Student: The target is the small ribosomal subunit protein uS7c.
Target sequence: MSRRGTAEEKTAKSDPIYRNRLVNMLVNRILKHGKKSLAYQIIYRAVKKIQQKTETNPLSVLRQAIRGVTPDIAVKARRVGGSTHQVPIEIGSTQGKALAIRWLLGASRKRPGRNMAFQLSSELVDAAKGSGDAIRKKEETHRMAEANRAFAHFR
Starting binder sequence: SEDEAYMELFDILEEAVKKVEKSKPEDFEKIFDETNEGMMKIVEENPDNPDLRIFMAFLMFLLMQFMMQQIEDQ

Folding the sequences together gives this model.
């Protein structure tokens, strides 16, 4: 039984060794830009937790969470007749995404724990399912916009 | 502000993902390095927030996983 023959068959471009070379190149680049540390290990575990809980790509979970938290309408303080009122403002998709990110980060900080990577992972998983504080913030904002429809023409 | 820095990091990540989708694997190292440089500028402008560096590393790790997936999908 020859180990050399098996290794030679694994050098084809479609084999795991070739793909592992490309993967190792990318991993080595991230290690060059980051330090070996407890923080790196914590981030690895946080990303694995998302993957484990959802059994989906963590990047897809992030996108789904942002999409779910993105508002269509929000309120903005405006001066109307010398008084400040909460005026409904329609939100474009770019500005809505920015609000969603802010709400996700804010909700994450309120979670128990001192590790932002774990706190964010938990909030992202919940938001992707339609729950969590960021989703509640979006829903509250929509309700507040509806409650102030009378001021919409003062935009 | 602190929220503004996190938002900027997300934006940089999304831009990098778009580039990866339009690129061949031979360009991925350049995209990774450019993305890292862009994010480091944001982190260095906010030295009082150590969580920002951790969050940046989180996003760069997600980008790396996405690049690896793109290589496998070829």
């Amino acid at each position: 039984m020859s180990r050399r023959g098996t290794a030679e068959e694994k050098t084809a471009k479609s084999d795991p060794i070739y793909r592992n070379r490309l993967v190792n190149m990318l991993v080595n680049r991230i290690l060059k830009h980051g330090k070996k540390s407890l923080a790196y290990q914590i981030i690895y575990r946080a990303v694995k937790k998302i993957q484990q809980k959802t059994e989906t790509n963590p990047l897809s979970v992030l996108r789904q969470a942002i999409r779910g938290v993105t508002p269509d309408i929000a309120v903005k303080a405006r001066r109307v007749g010398g008084s400040t009122h909460q005026v409904p403002i329609e939100i474009g998709s770019t500005q809505g995404k920015a609000l969603a990110i802010r709400w996700l980060l804010g909700a994450s900080r309120k979670r128990p724990g001192r590790n932002m990577a774990f706190q964010l992972s938990s909030e992202l998983v919940d938001a992707a399912k339609g729950s969590g504080d960021a989703i509640r913030k979006k829903e509250e904002t929509h309700r507040m916009a509806e409650a102030n429809r009378a001021f919409a023409h003062f935009r | 502000s602190e929220d503004e820095a996190y938002m900027e990091l997300f934006d940089i990540l999304e831009e990098a993902v778009k580039k990866v989708e339009k690129s061949k694997p031979e360009d991925f190292e350049k995209i990774f390095d450019e993305t890292n440089e862009g994010m480091m500028k944001i982190v260095e402008e906010n030295p009082d927030n150590p969580d920002l560096r951790i969050f940046m590393a989180f996003l760069m790790f997600l980008l790396m996983q996405f690049m690896m997936q793109q290589i496998e999908d070829q």
Are the structures and outcomes measured?

Tutor: No, every structure and every verdict here is computed, and no binding has been measured in the laboratory.

Student: Then take D3Q first. The binder's Asp3, on helix 1, lies against the target's Arg102. What happens when it becomes Gln?

Tutor: The mutant is predicted to bind more weakly, so the starting design remains the reference. The model gives Gln3 no dependable position, so its new contacts can't be read. A likely reason is charge: Asp is negative and suits a positive Arg, while Gln is neutral.

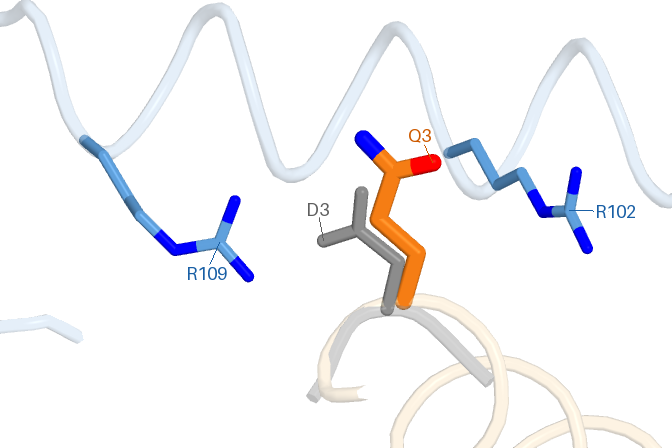
Binder mutation D3Q, with the old side chain in gray, the new one in orange and the target's Arg102 and Arg109 in blue. Only one of the repeated predictions is pictured each time, with dashes for its possible hydrogen bonds; the description keeps to bonds found in a majority of the models.

Student: The next mutant carries two mutations, M7L and I71E. Met7 on helix 1 touches the target's Ala98, and Ile71, near the end of helix 3, touches the target's Leu22. Does the pair help?

Tutor: The calculation calls it neutral, and the reference stays. Leu7 rests on the target's Thr94, Lys97 and Ala98, while Glu71 finds no lasting partner. The whole pose also shifts, and the binder's Glu29 trades its salt bridge with the target's Arg29 for one with Arg21. Leu and Met are both hydrophobic, which may be why position 7 accepts the swap, but a paired result can't show what either mutation does alone.

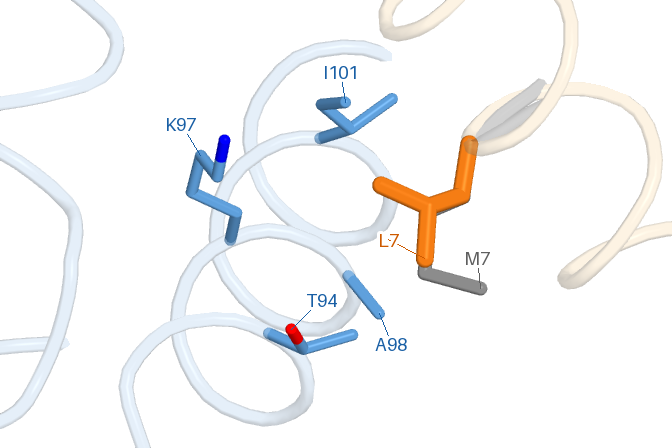
Binder mutation M7L, with the old binder laid onto the new pose, beside the target's Thr94, Lys97, Ala98 and Ile101.

Student: What about F58M? In the reference, Phe58 on helix 3 sits among the target's Ile43, Val47, Ile50 and Leu120.

Tutor: This one is disfavored by the calculation, and Phe58 stays. Met58 isn't placed reliably enough to list its contacts. Met is hydrophobic too, so the loss probably reflects the missing aromatic ring, which is broad enough to meet several aliphatic side chains at once.

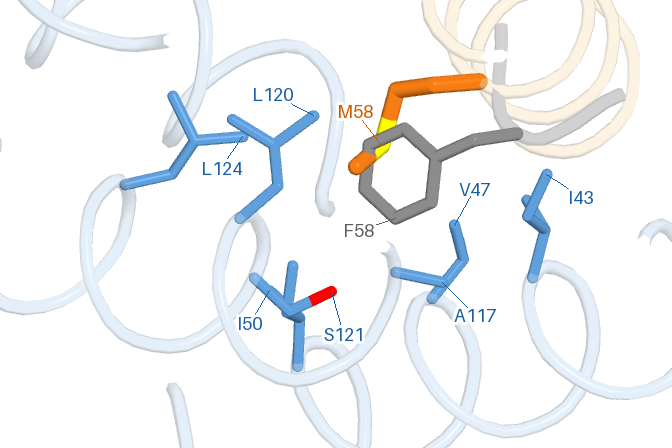
Binder mutation F58M among target residues that include Ile43, Val47, Ile50 and Leu120.

Student: Now E2M with E14D. Glu2 has no steady contact with the target, but Glu14 on helix 1 forms a salt bridge with the target's Arg63. Asp would keep the charge, wouldn't it?

Tutor: It would, yet the double mutant is predicted to destabilize the complex, so neither mutation is kept. Neither new side chain has a trustworthy position. Asp is shorter than Glu and may reach Arg63 less well, but E2M changed at the same time, so the blame can't be assigned.

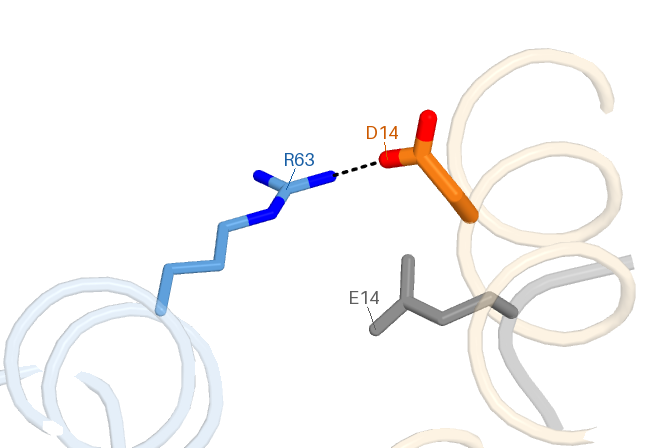
Binder mutation E14D facing the target's Arg63.

Student: Back to position 58, this time with F58Q. The same hydrophobic neighbors surround the Phe. Can a polar side chain manage there?

Tutor: The modelled interaction gets weaker, and the reference is unchanged. The model is again unsure where the new side chain goes. Gln is polar and has no ring, so it is probably a poor match for this greasy patch of the target.

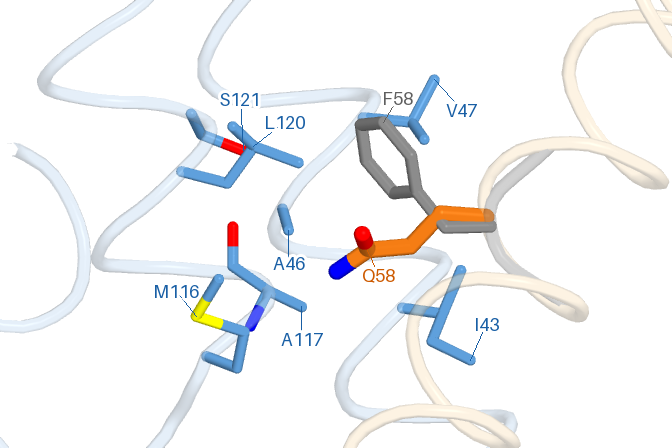
Binder mutation F58Q, laid onto the earlier pose, near target residues that include Ile43, Val47 and Leu120.

Student: Next is E29A. Glu29 on helix 2 lies along the target's Arg29 and forms a salt bridge with it. Ala can't do that, so what does the calculation say?

Tutor: It favors the mutant, which becomes the new reference with Ala29 in place. Ala29 only grazes the target's Arg29, and the binder's Phe58 loses its contact with the target's Ile43. Nothing in these contacts explains the gain. The binder's Asp33 does still pair with Arg29, so that charge may not need a second acidic partner.

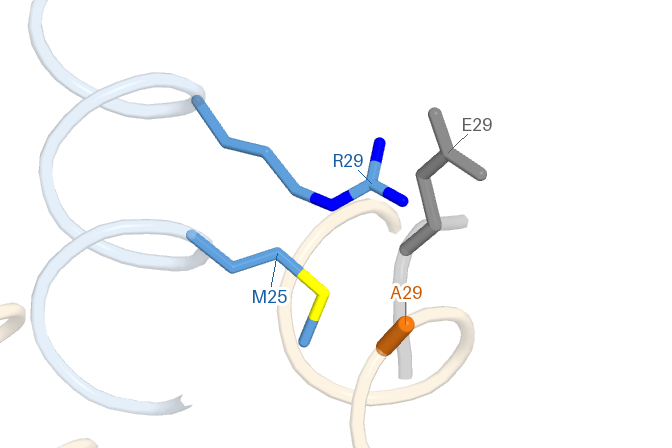
Binder mutation E29A near the target's Met25 and Arg29.

Student: With Ala29 in the reference, consider M64I. Met64 on helix 3 touches the target's Leu26 and Val27.

Tutor: M64I is predicted to stabilize the complex, so Ile64 is carried forward. It keeps Leu26 and Val27 and adds the target's Ile30. Elsewhere, the binder's Phe58 regains Ile43, and its Pro25 meets the target's Lys13. The likely reason is simple: a compact aliphatic side chain suits an aliphatic patch.

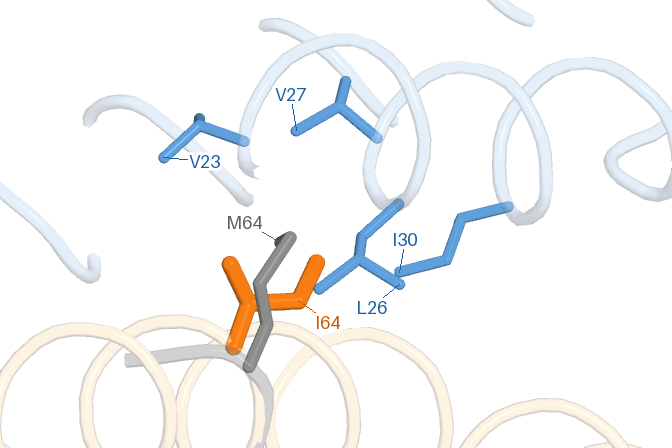
Binder mutation M64I beside the target's Val23, Leu26, Val27 and Ile30.

Student: Now D3Y. In the current reference, Asp3 forms a salt bridge with the target's Arg102. Could an aromatic ring stack there instead?

Tutor: The calculation strongly disfavors it, and Asp3 remains. Tyr3 has no dependable modelled position, so stacking can't be judged. Like Gln, Tyr lacks the negative charge that Asp offers Arg102, which is the probable problem.

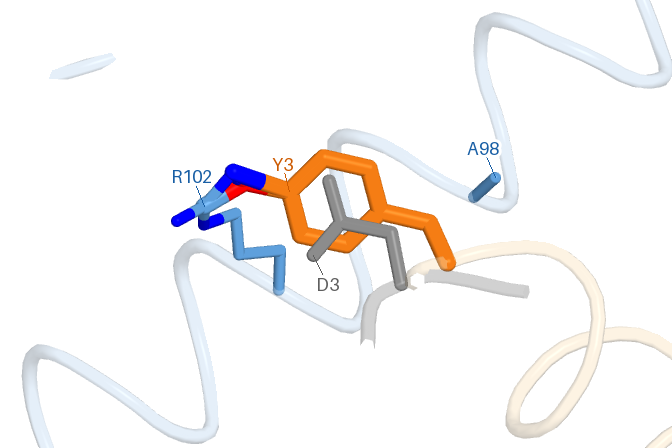
Binder mutation D3Y near the target's Ala98 and Arg102.

Student: If acid works at position 3, what about M7D? Met7 now touches the target's Lys97 and Ala98, and one of those is positively charged.

Tutor: Even so, M7D is predicted to be deleterious, and Met7 stays. Asp7 makes only glancing contact with the target's Gln95 and Ala98, and no salt bridge to Lys97 appears. The pose moves too: the binder's Tyr6 gives up the target's Leu105 and Arg109 for Arg102, and its Phe10 leaves Leu62 for Thr94 and Ala98. Asp is probably too small and polar to replace the hydrophobic contact Met makes.

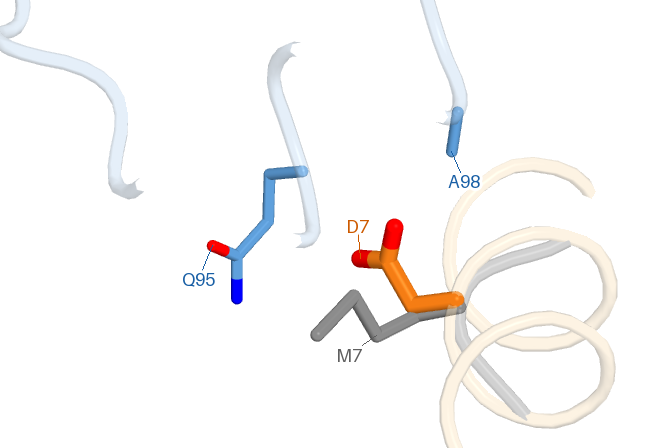
Binder mutation M7D, with the old binder laid onto the new pose, near the target's Gln95 and Ala98.

Student: L13I looks gentle by comparison. Leu13 on helix 1 lightly brushes the target's Leu59 and Leu62. Does its shape matter?

Tutor: Apparently so, since the mutant is predicted to bind more weakly and Leu13 is retained. Ile13 keeps only a faint contact with Leu59. Other contacts go as well: the binder's Tyr6 loses its hydrogen bond to the target's Arg109, Pro25 loses Lys13, and Phe66 loses Leu59. Leu and Ile are equally greasy, so shape is the plausible difference, though the contacts don't show how it would cause those distant losses.

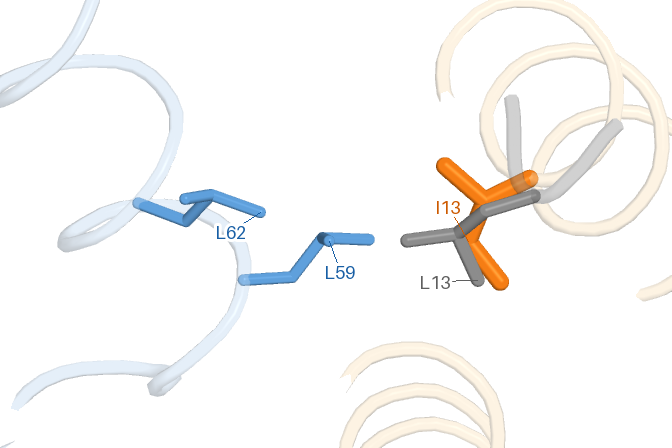
Binder mutation L13I near the target's Leu59 and Leu62.

Student: What does Q65F do? Gln65 on helix 3 touches the target's Pro58, and its backbone hydrogen-bonds to the target's Asn57.

Tutor: Here the modelled interaction gets stronger, and Phe65 joins the reference. It reaches the target's Tyr44, Val47, Lys48 and Gln51 as well as Pro58. The bond to Asn57 survives, as it can when the binder's backbone makes it, although Tyr6 loses its hydrogen bond to Arg109. A large aromatic side chain probably covers this mixed surface better than Gln does.

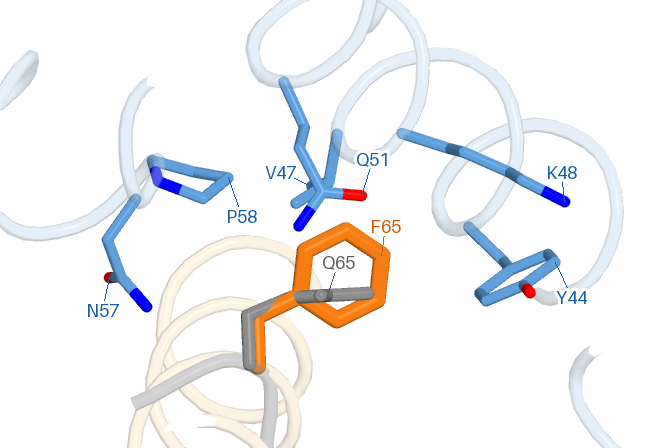
Binder mutation Q65F beside target residues that include Tyr44, Val47, Lys48, Gln51 and Pro58.

Student: The next mutant combines F55E and F65Y. Phe55 on helix 3 rests on the target's Leu105, and Phe65 has the broad contacts you just described.

Tutor: Together they are predicted to be strongly deleterious, so both Phe residues stay. Neither replacement has a reliable position. A charged Glu beside Leu105 is an obvious suspect, but this mutant alone can't separate it from the added hydroxyl of Tyr65.

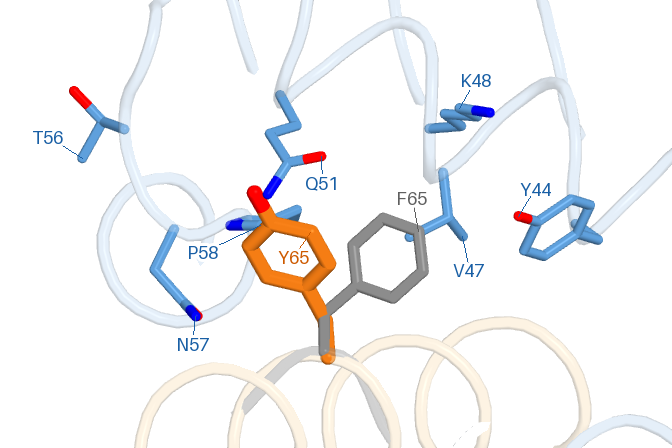
Binder mutation F65Y, laid onto the earlier pose, near target residues that include Tyr44, Val47, Asn57 and Pro58.

Student: Then F55V tests position 55 by itself. It removes the ring that touches Leu105 but stays hydrophobic. Is that enough?

Tutor: No, the calculation disfavors it by a wide margin, and Phe55 is kept. The model can't settle Val55 in place. Val is much smaller than Phe, so lost size is the likely cause. This single mutation shows that position 55 is sensitive in its own right, but it leaves the effect of Tyr65 open.

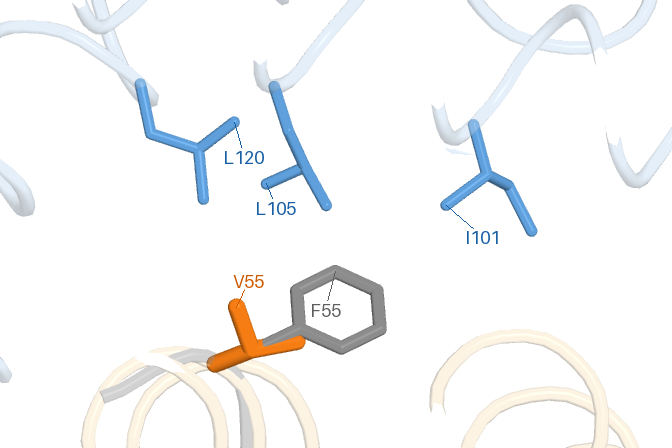
Binder mutation F55V, laid onto the earlier pose, near the target's Ile101, Leu105 and Leu120.

Student: How about L62H? Leu62 on helix 3 lies against the target's Val47, Pro58 and Leu62.

Tutor: That mutant is predicted to bind far more weakly, so the binder's Leu62 remains. His62 gets no trustworthy placement. His is polar, and these target neighbors are all nonpolar, which probably makes the exchange costly.

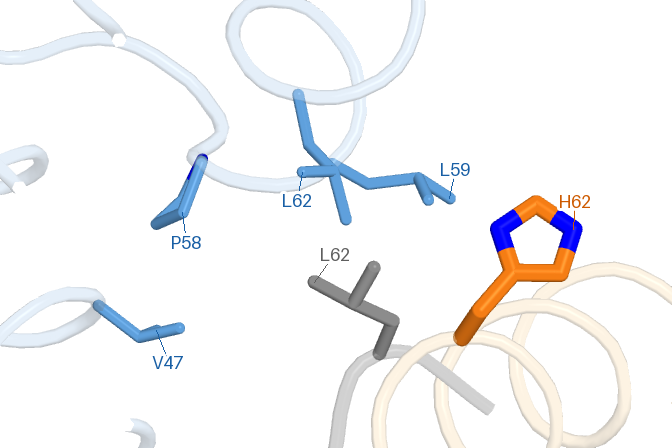
Binder mutation L62H beside the target's Val47, Pro58, Leu59 and Leu62.

Student: Position 62 comes up again in L62I, paired with I71E. Leu62 has the contacts we just named, and Ile71 touches the target's Leu22.

Tutor: The pair is predicted to be beneficial, and both mutations enter the reference. Ile62 keeps its earlier contacts and adds the target's Leu59, while Glu71 now lies against the target's Arg19. Tyr6 regains its hydrogen bond to Arg109, and Phe58 gains Ala117. Ile suits nonpolar neighbors, and Glu is opposite in charge to Arg19, but the two arrive together, so neither can claim the gain.

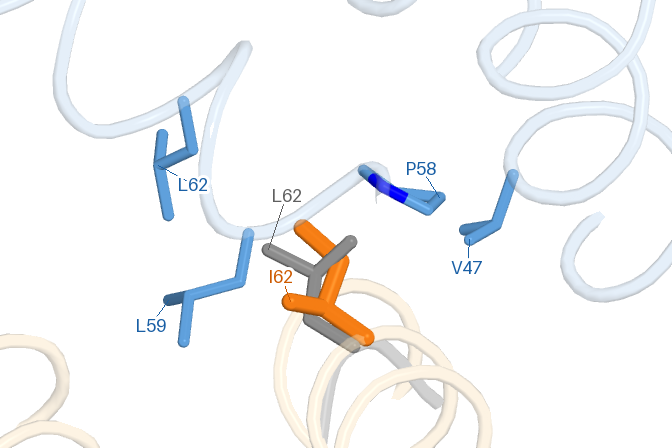
Binder mutation L62I beside the target's Val47, Pro58, Leu59 and Leu62.

Student: And D3W with F10Y? Asp3 both touches and salt-bridges the target's Arg102, while Phe10 on helix 1 sits against the target's Leu62, Ile66 and Ile101.

Tutor: The double mutant is disfavored by the calculation, so the reference keeps Asp3 and Phe10. Trp3 still covers Arg102 but without the salt bridge. Tyr10 holds Leu62 and Ile66, and swaps Ile101 for Lys97. Tyr6 again loses its bond to Arg109. The lost charge at position 3 is a reasonable suspect, but F10Y may contribute too.

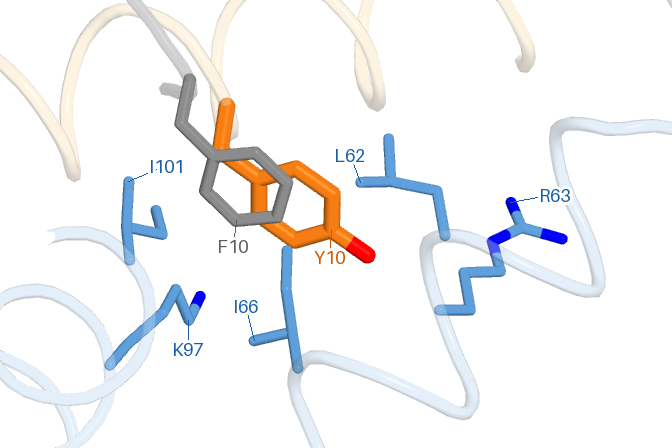
Binder mutation F10Y near the target's Leu62, Arg63, Ile66, Lys97 and Ile101.

Student: So which design comes out on top?

Tutor: The reference as it now stands, which carries E29A, L62I, M64I, Q65F and I71E. It is predicted to bind far more tightly than the starting design.
Final binder sequence: SEDEAYMELFDILEEAVKKVEKSKPEDFAKIFDETNEGMMKIVEENPDNPDLRIFMAFLMFILIFFMMQQEEDQ

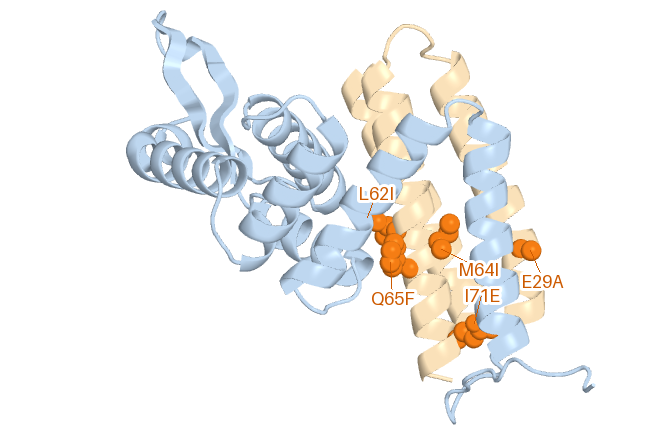
The whole final complex, with the target in pale blue, the binder in pale orange and the side chains that differ from the start as orange spheres.

Student: What does this target want from a binder, then?

Tutor: Above all, the predictions favor a hydrophobic helix 3. Position 58 wants Phe among the target's Ile43, Val47, Ile50 and Leu120, since both Met and Gln are disfavored. Position 55 wants Phe against Leu105 and Leu120, and shrinking it to Val is costly. Position 62 wants an aliphatic side chain near Val47, Pro58 and Leu59: His fares badly, while Ile does well, though only alongside I71E. Ile is preferred to Met at position 64, beside Leu26, Val27 and Ile30, and Phe to Gln at position 65, where Tyr remains untested alone.

On helix 1, the predictions favor a negative charge at position 3, facing Arg102. Gln and Tyr both lose there, as does Trp in its pair. Position 7 prefers a hydrophobic side chain to Asp, and position 13 prefers Leu to Ile. Keeping Glu14 opposite Arg63 and Phe10 near Ile101 is sensible but less certain, because both were changed only in pairs.

Charge needs care elsewhere. Ala beats Glu at position 29 for reasons the contacts don't reveal, while Asp33 still pairs with the target's Arg29. Glu at position 71 is acceptable in both pairs tried, one neutral and one beneficial. What the predictions advise against is placing polar side chains in the greasy center of helix 3, trimming its key Phe residues, or removing the acid that faces Arg102.